Designing a nanobody against a Pasteurellaceae pyruvate kinase

A tryptophan one residue from the end of the chain was the landmark of this site on the target, a Pasteurellaceae pyruvate kinase sequence that may represent only one domain. Every structure and outcome here came from computational prediction, and none was measured in a laboratory.

Target sequence: MKSFNLEEALKGEPVLLKNGDKGYVKFLVPDICSKNTQTEFVGYGISVDEEFYICEWDSEGNDRLYDESSIIGMWG

Starting nanobody: QVQLQESGGGLVQAGGSLRLSCAASGNTDGIIYTGWYRQAPGKEREFVAGILDTGGTTYADSVKGRFTISRDNAKNTVYLQMNSLKPEDTAVYYCAVIALEEDEDGDAERYWGQGTQVTVSS

Here is the predicted structure of the unmutated complex.
Amino acid sequence: MKSFNLEEALKGEPVLLKNGDKGYVKFLVPDICSKNTQTEFVGYGISVDEEFYICEWDSEGNDRLYDESSIIGMWG
Amino acid sequence: QVQLQESGGGLVQAGGSLRLSCAASGNTDGIIYTGWYRQAPGKEREFVAGILDTGGTTYADSVKGRFTISRDNAKNTVYLQMNSLKPEDTAVYYCAVIALEEDEDGDAERYWGQGTQVTVSS
């Protein structure tokens, strides 16, 4: 499995989440907006039933509220 | 081009145990992730447990401490040991793998098993 690569993810390459879902990183959070959070990236996951859900990740790709949505690598 | 066969489901009393198996065949060398999911009547499929090719495991909060996922690489089989079963665990359990394709772009595909019924009676 390929390690998480932020540059490739921001180009639209999908990531693999701990729960097996495909995810997409869409935005870096600007420093001014992240003053009281550890959120660095925002995007979404797609459930196996094709439903979208918003994801927030820290600089290492971890979702601190919902660990099963943490990024574990590239989808490819 | 991966085929999956689940087995080990059945009827069990609350508090009991079952061990599910997910045997993979076909082009298994590219498997990077195996997950167990479950679907109860009228509900969406939900994640239960997953295991990486590197050995890392993840569990849904509802099963932590009761279920254990493991892998036997020699048999291309992933197991889900389910202990302390509750009526709320009643569902069809599916395994799925994510496998790298051998085509030139190297994209991964998800493949599903047919499912195995688990029924926990009170």

Numbering is sequential along each chain, without an antibody scheme. The binder's CDRs lay against the target's Met1, Lys18 to Gly20, Trp75 and Gly76, while its framework met Asn19, Val48, Asp49 and Glu68. All mutations were in the binder, and each variant was compared with the parent, the best design up to that point.

Tyr33Leu replaced a CDR1 tyrosine that rested on the target's Lys18, Asn19 and Gly20 and hydrogen-bonded to the backbone of Lys18 and Gly20. The variant was predicted to be strongly affinity-lowering. No reliable pose emerged, perhaps because leucine has neither a flat ring nor a side-chain hydrogen-bond donor.

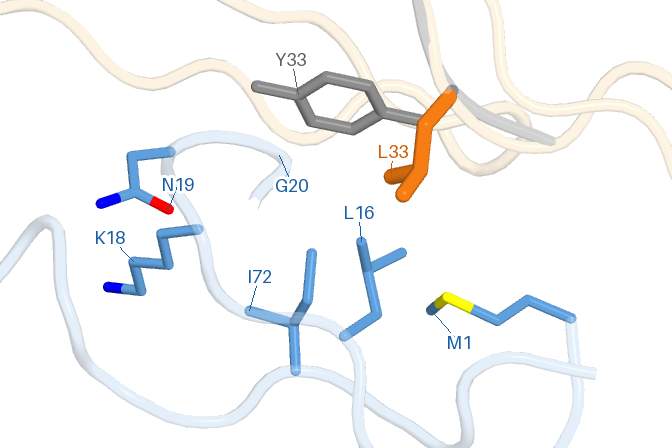
Tyr33Leu on the parent's pose, with the old side chain gray, the new one orange, and target residues including Lys18 to Gly20 blue. These views use one predicted model apiece and draw its polar contacts as dashes; a bond that most other predictions lack is treated as absent in the text.

Ile98Leu altered a CDR3 residue lying against the target's Gly20 and Trp75. It produced much looser predicted binding than the parent. The binder could not be placed with confidence. Leucine merely branches one carbon farther out, which suggested that shape mattered here.

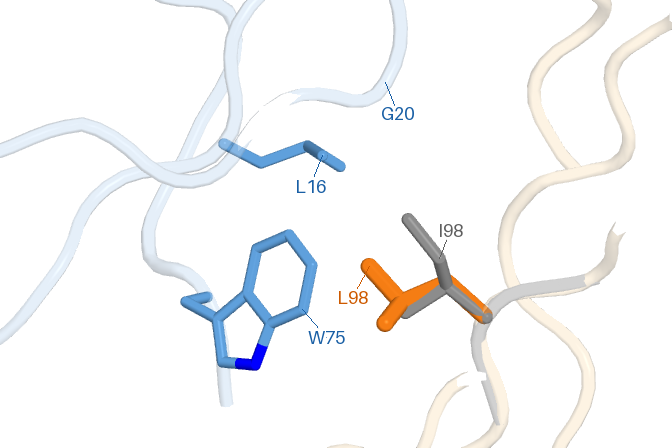
Ile98Leu on the parent's pose, near target Leu16, Gly20 and Trp75.

Arg110Ala removed a CDR3 side chain that hydrogen-bonded to the backbone of the target's Gly20. With the parent as baseline, it sharply lowered computed affinity. The pose became uncertain, plausibly because alanine cannot supply that bond.

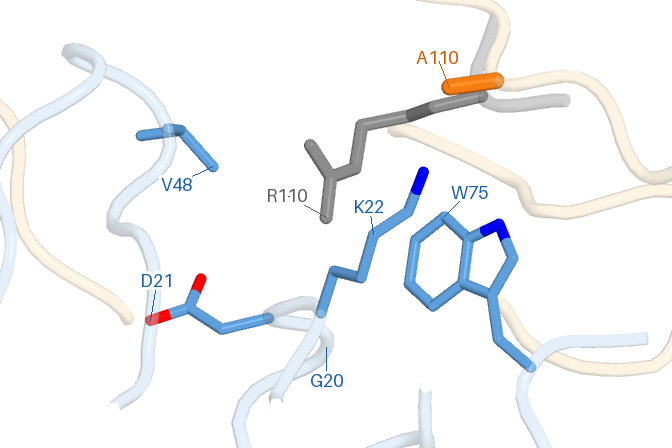
Arg110Ala on the parent's pose, near target Gly20 and Asp21.

Arg110Leu gave the same Gly20-binding position a larger nonpolar group. This variant was also predicted to be strongly affinity-lowering, with no dependable pose. Bulk apparently could not stand in for arginine's long, polar reach.

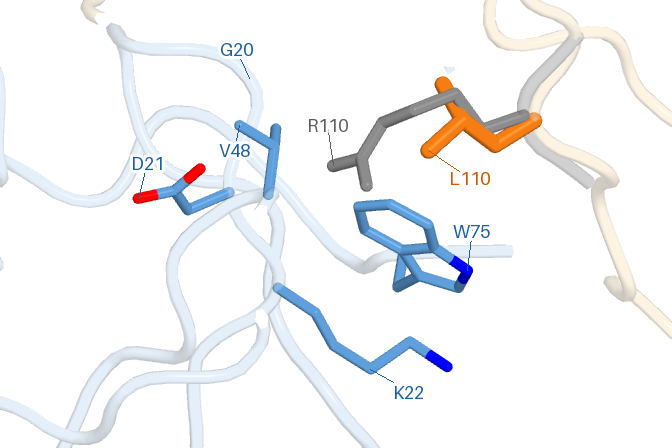
Arg110Leu on the parent's pose, near target Gly20, Asp21 and Val48.

Tyr33Ile/Ala108Met changed the tyrosine on the target's Lys18 to Gly20 loop and a CDR3 alanine that touched the target's Trp75 and bonded to it through its own backbone. The pair produced far looser modelled binding. No convincing complex formed. Losing the tyrosine might have sufficed, but the mutations could not be judged separately.

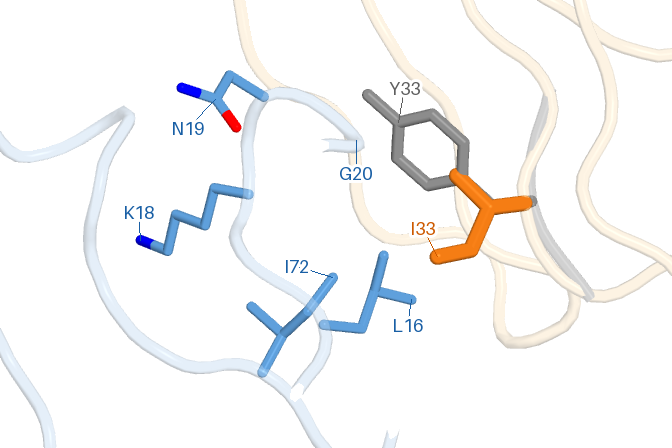
Tyr33Ile on the parent's pose, near target Lys18 to Gly20.

Ile32Met replaced a CDR1 residue resting on the target's Met1. Against the parent, it greatly lowered expected affinity. The model settled on no pose, and that one original contact did little to explain so large a loss.

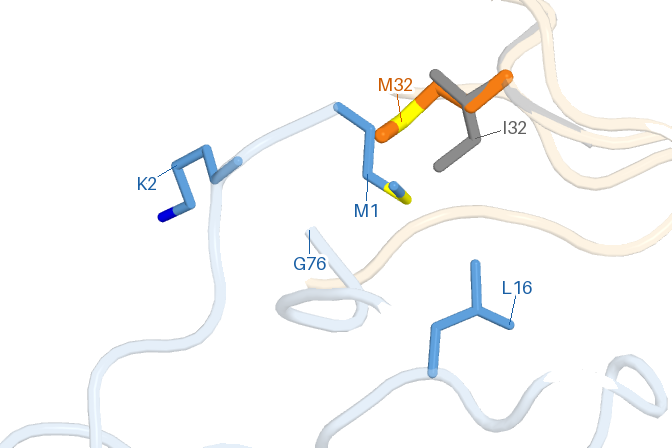
Ile32Met on the parent's pose, near target Met1, Leu16 and Gly76.

Tyr33Pro returned to the tyrosine bonded to the target's Lys18 and Gly20. The variant was computed to be strongly affinity-lowering and again lacked a credible pose. Proline offers no aromatic face or donor, and may also have distorted CDR1.

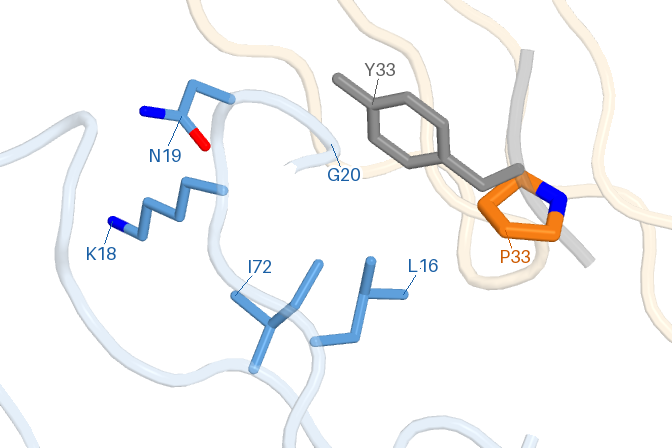
Tyr33Pro on the parent's pose, near target Lys18 to Gly20.

Leu100Pro changed a CDR3 residue that lay on the target's terminal Gly76. It produced tighter predicted binding and became the parent. Pro100 made no lasting target contact, but the binder's Arg110 gained a salt bridge to Asp21 and contact with Val48, while its Thr58 left Glu68. Proline restricts the backbone, so it may have helped by shaping CDR3.

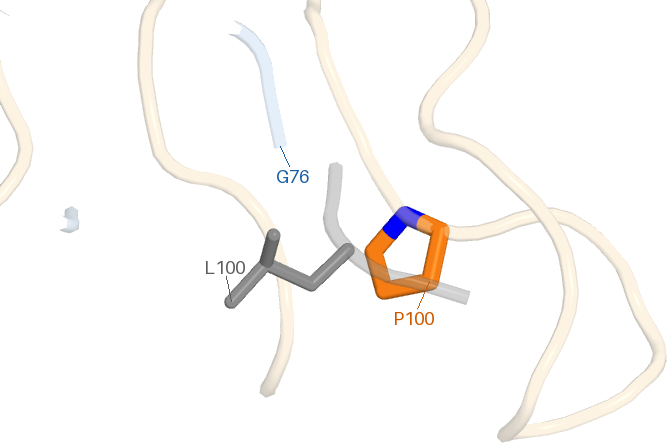
Leu100Pro beside target Gly76.

Thr58Ser/Arg110Trp altered a CDR2 threonine touching the target's Lys18, along with the arginine now engaging its Gly20, Asp21 and Val48. Relative to the new parent, computed affinity fell steeply. No pose was trustworthy. Losing the arginine was the likelier cause, though serine's effect was not isolated.

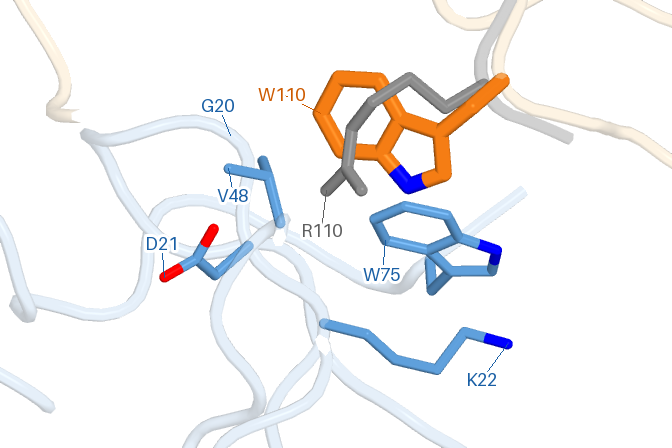
Arg110Trp on the parent's pose, near target Gly20, Asp21 and Val48.

Ile98Leu was tried in the Pro100 background, where the isoleucine still met the target's Gly20 and Trp75. It was again predicted to be strongly affinity-lowering, with an unresolved pose. The apparent preference for isoleucine's shape had survived the nearby change.

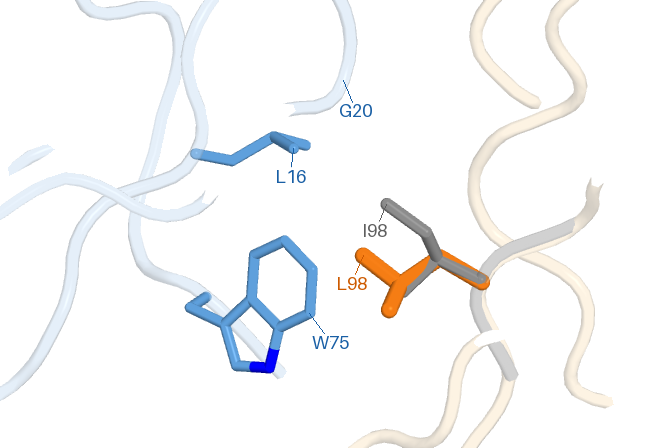
Ile98Leu on the Pro100 parent's pose, near target Gly20 and Trp75.

Asp53Trp/Ile98Leu combined that mutation with replacement of a CDR2 aspartate hydrogen-bonded to the backbone of the target's Met1. It produced much looser modelled binding and no reliable placement. Since Leu98 alone had done the same, little could be learned about Trp53.

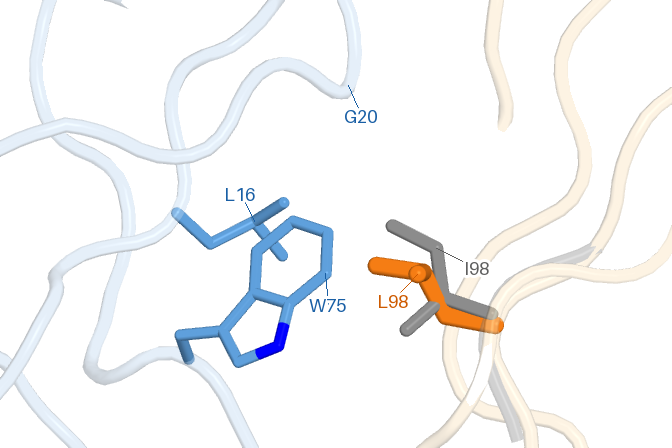
Ile98Leu from this pair on the parent's pose, near target Gly20 and Trp75.

Ile32Lys/Tyr33Trp changed CDR1 neighbors, the first touching the target's Met1 and the second covering its Leu16 and Lys18 to Gly20. Together they greatly raised predicted affinity, and both were carried forward. Lys32 kept the Met1 contact and added hydrogen bonds to the backbone of the target's Trp75 and Gly76. Trp33 still bonded to Lys18 and lay on Asn19 and Gly20, while the binder's Arg110 lost its salt bridge. Lysine can donate bonds that isoleucine and methionine cannot, and tryptophan retains a ring and donor, so either mutation might have contributed.

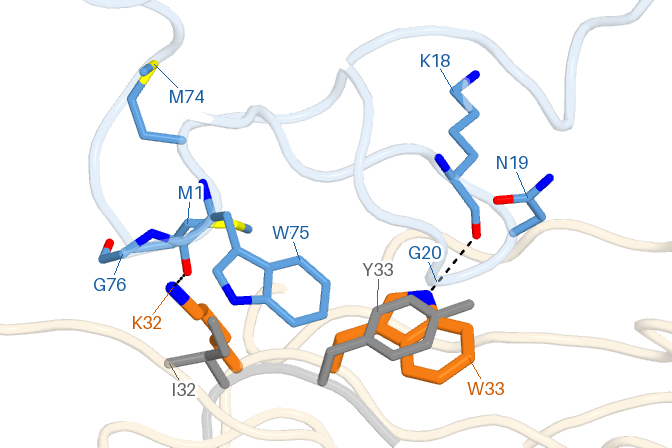
Ile32Lys/Tyr33Trp with target Met1, Lys18 to Gly20, Trp75 and Gly76.

Gly106Asp added a charge at a CDR3 position that only grazed the target's Gly76. The variant was predicted to be roughly affinity-preserving and was not kept. Asp106 formed a salt bridge with the target's Lys2, but exposed ion pairs compete with water, which may explain the lack of gain.

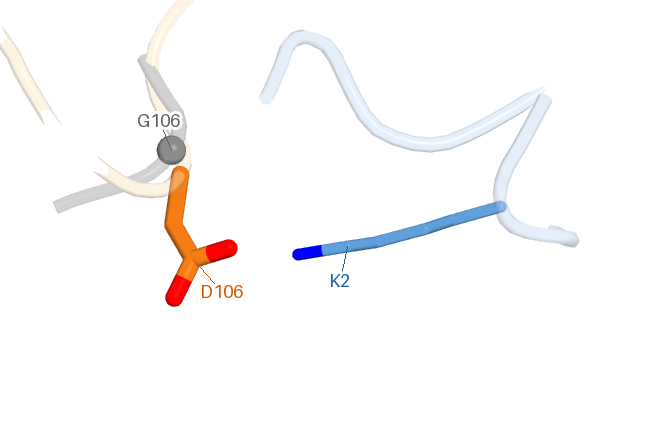
Gly106Asp beside target Lys2.

Asp53Glu/Arg110Tyr lengthened an aspartate now just brushing the target's Met1 and replaced the arginine contacting its Gly20 and Val48. It produced far looser computed binding, without a well-defined pose. This fitted the other arginine replacements, although Glu53 could have shared responsibility.

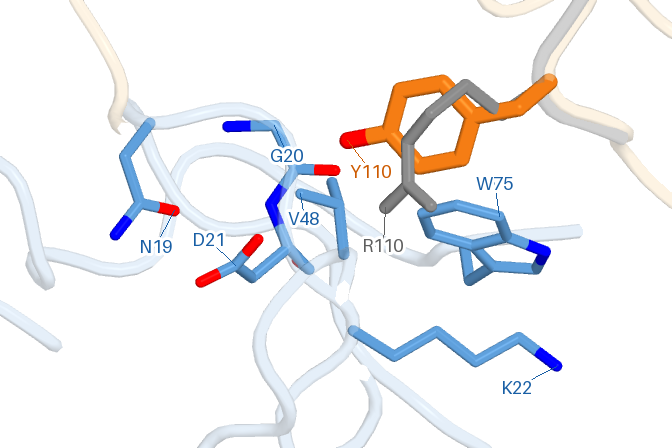
Arg110Tyr on the parent's pose, near target Gly20, Asp21 and Val48.

Trp33Tyr reverted the residue that bonded to the target's Lys18 and lay on Asn19 and Gly20. Predicted affinity stayed near baseline, so the parent kept Trp33. The tyrosine bonded to both Lys18 and Gly20 and also reached the target's Leu16 and Ile72. Either ring evidently served, pointing to Lys32 as the main source of the earlier gain.

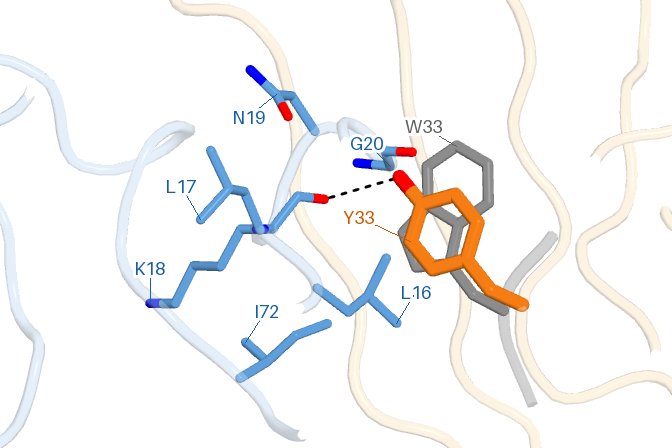
Trp33Tyr with target Leu16, Lys18 to Gly20 and Ile72.

Ile98Phe enlarged the side chain against the target's Gly20 and Trp75. The variant was modelled as strongly affinity-lowering. Phe98 touched the target's Met1, Leu16 and Trp75, and the binder's Arg110 regained its bridge to Asp21. However, the binder's Lys32 lost its bonds to Trp75 and Gly76, and its framework Arg45 lost one to Val48. As with leucine, a different shape seemed to disturb the fit.

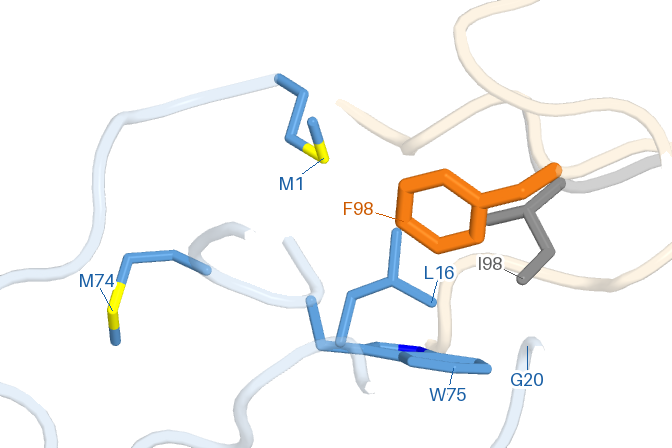
Ile98Phe with target Met1, Leu16, Gly20 and Trp75.

Leu52Gln made a CDR2 residue polar where it touched the target's Met1 and Ile72. It produced tighter predicted binding and became the parent. Gln52 kept only Ile72, the binder's Asp53 settled against Met1, and its Ile98 left Gly20. These shifts did not clearly explain the gain.

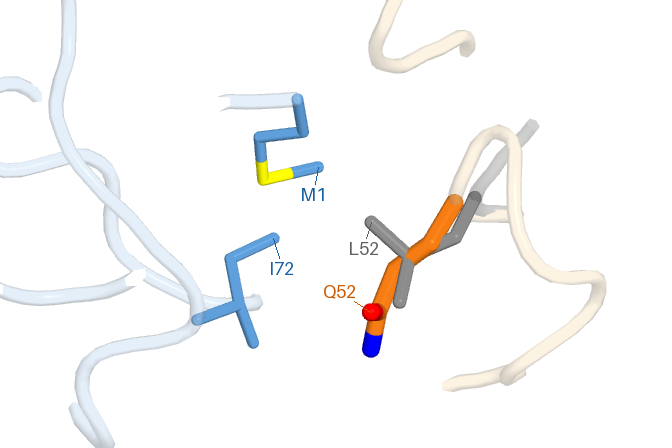
Leu52Gln with target Met1 and Ile72.

Tyr59His changed a CDR2 residue with no persistent target contact. It left expected affinity about level with the parent and was not adopted. Histidine made no stable contact either, consistent with a position outside the interface.

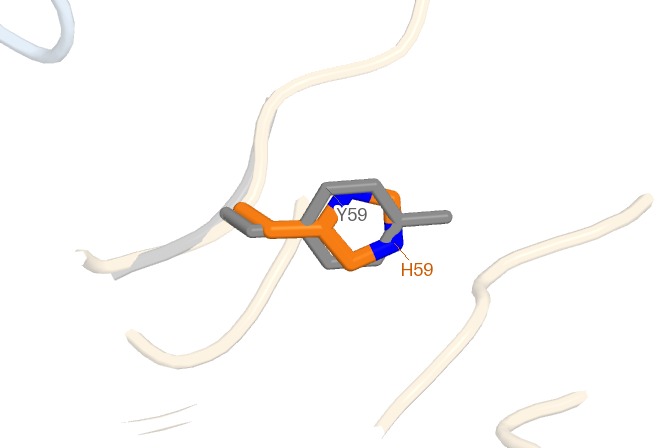
Tyr59His, with no target residue close enough to draw.

Thr58Glu placed an acid where threonine touched the target's Lys18 and Glu68. The variant was predicted to be affinity-lowering and was dropped. Glu58 kept both contacts and the binder's Ile98 gained one with Leu16, but the new carboxylate sat near the target's Asp67. Repulsion between like charges was the probable cost.

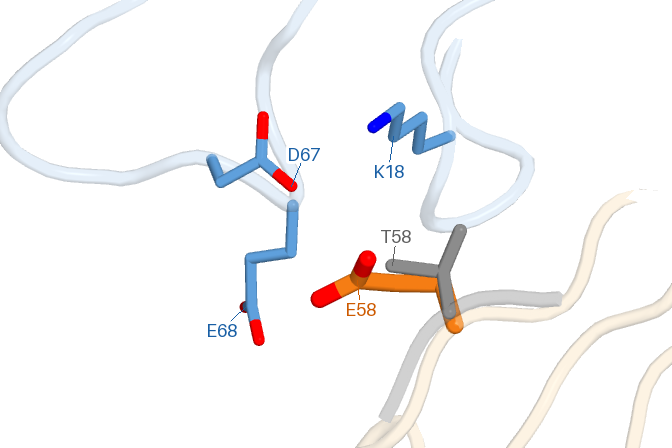
Thr58Glu with target Lys18, Asp67 and Glu68.

The best design was therefore Ile32Lys/Tyr33Trp/Leu52Gln/Leu100Pro, which had a confidently modelled interface and far stronger predicted binding than the starting nanobody.

Final sequence: QVQLQESGGGLVQAGGSLRLSCAASGNTDGIKWTGWYRQAPGKEREFVAGIQDTGGTTYADSVKGRFTISRDNAKNTVYLQMNSLKPEDTAVYYCAVIAPEEDEDGDAERYWGQGTQVTVSS

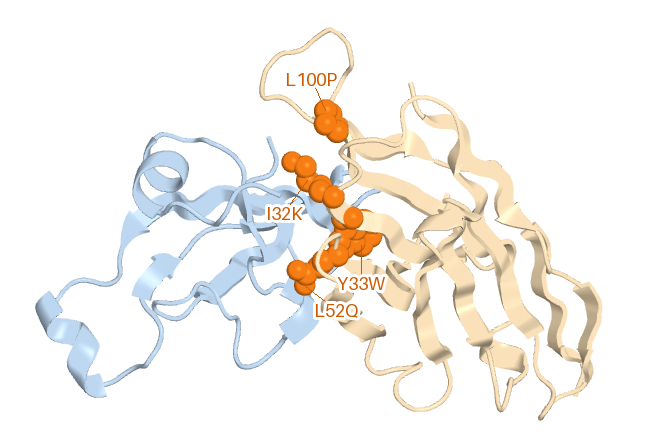
The final complex, with the target pale blue, the binder pale orange and side chains that differ from the start as orange spheres.

Overall, the predictions favored binder side chains that hydrogen-bonded to the target's backbone: lysine at 32 for Trp75 and Gly76, tyrosine or tryptophan at 33 for Lys18, and arginine at 110 for Gly20. They also favored isoleucine at 98 against Trp75, proline at 100, and glutamine over leucine at 52. The binder's framework Tyr37, Arg45, Phe47 and Trp112 together covered the target's Asn19, Val48, Asp49 and Glu68, but were never varied.

The predictions argued against aliphatic residues at binder position 33, methionine at 32, leucine or phenylalanine at 98, giving up Arg110, and an acid at 58 beside the target's Asp67. Added salt bridges were no dependable guide, and close fit with well-placed bonds to the target's backbone appeared to count for more.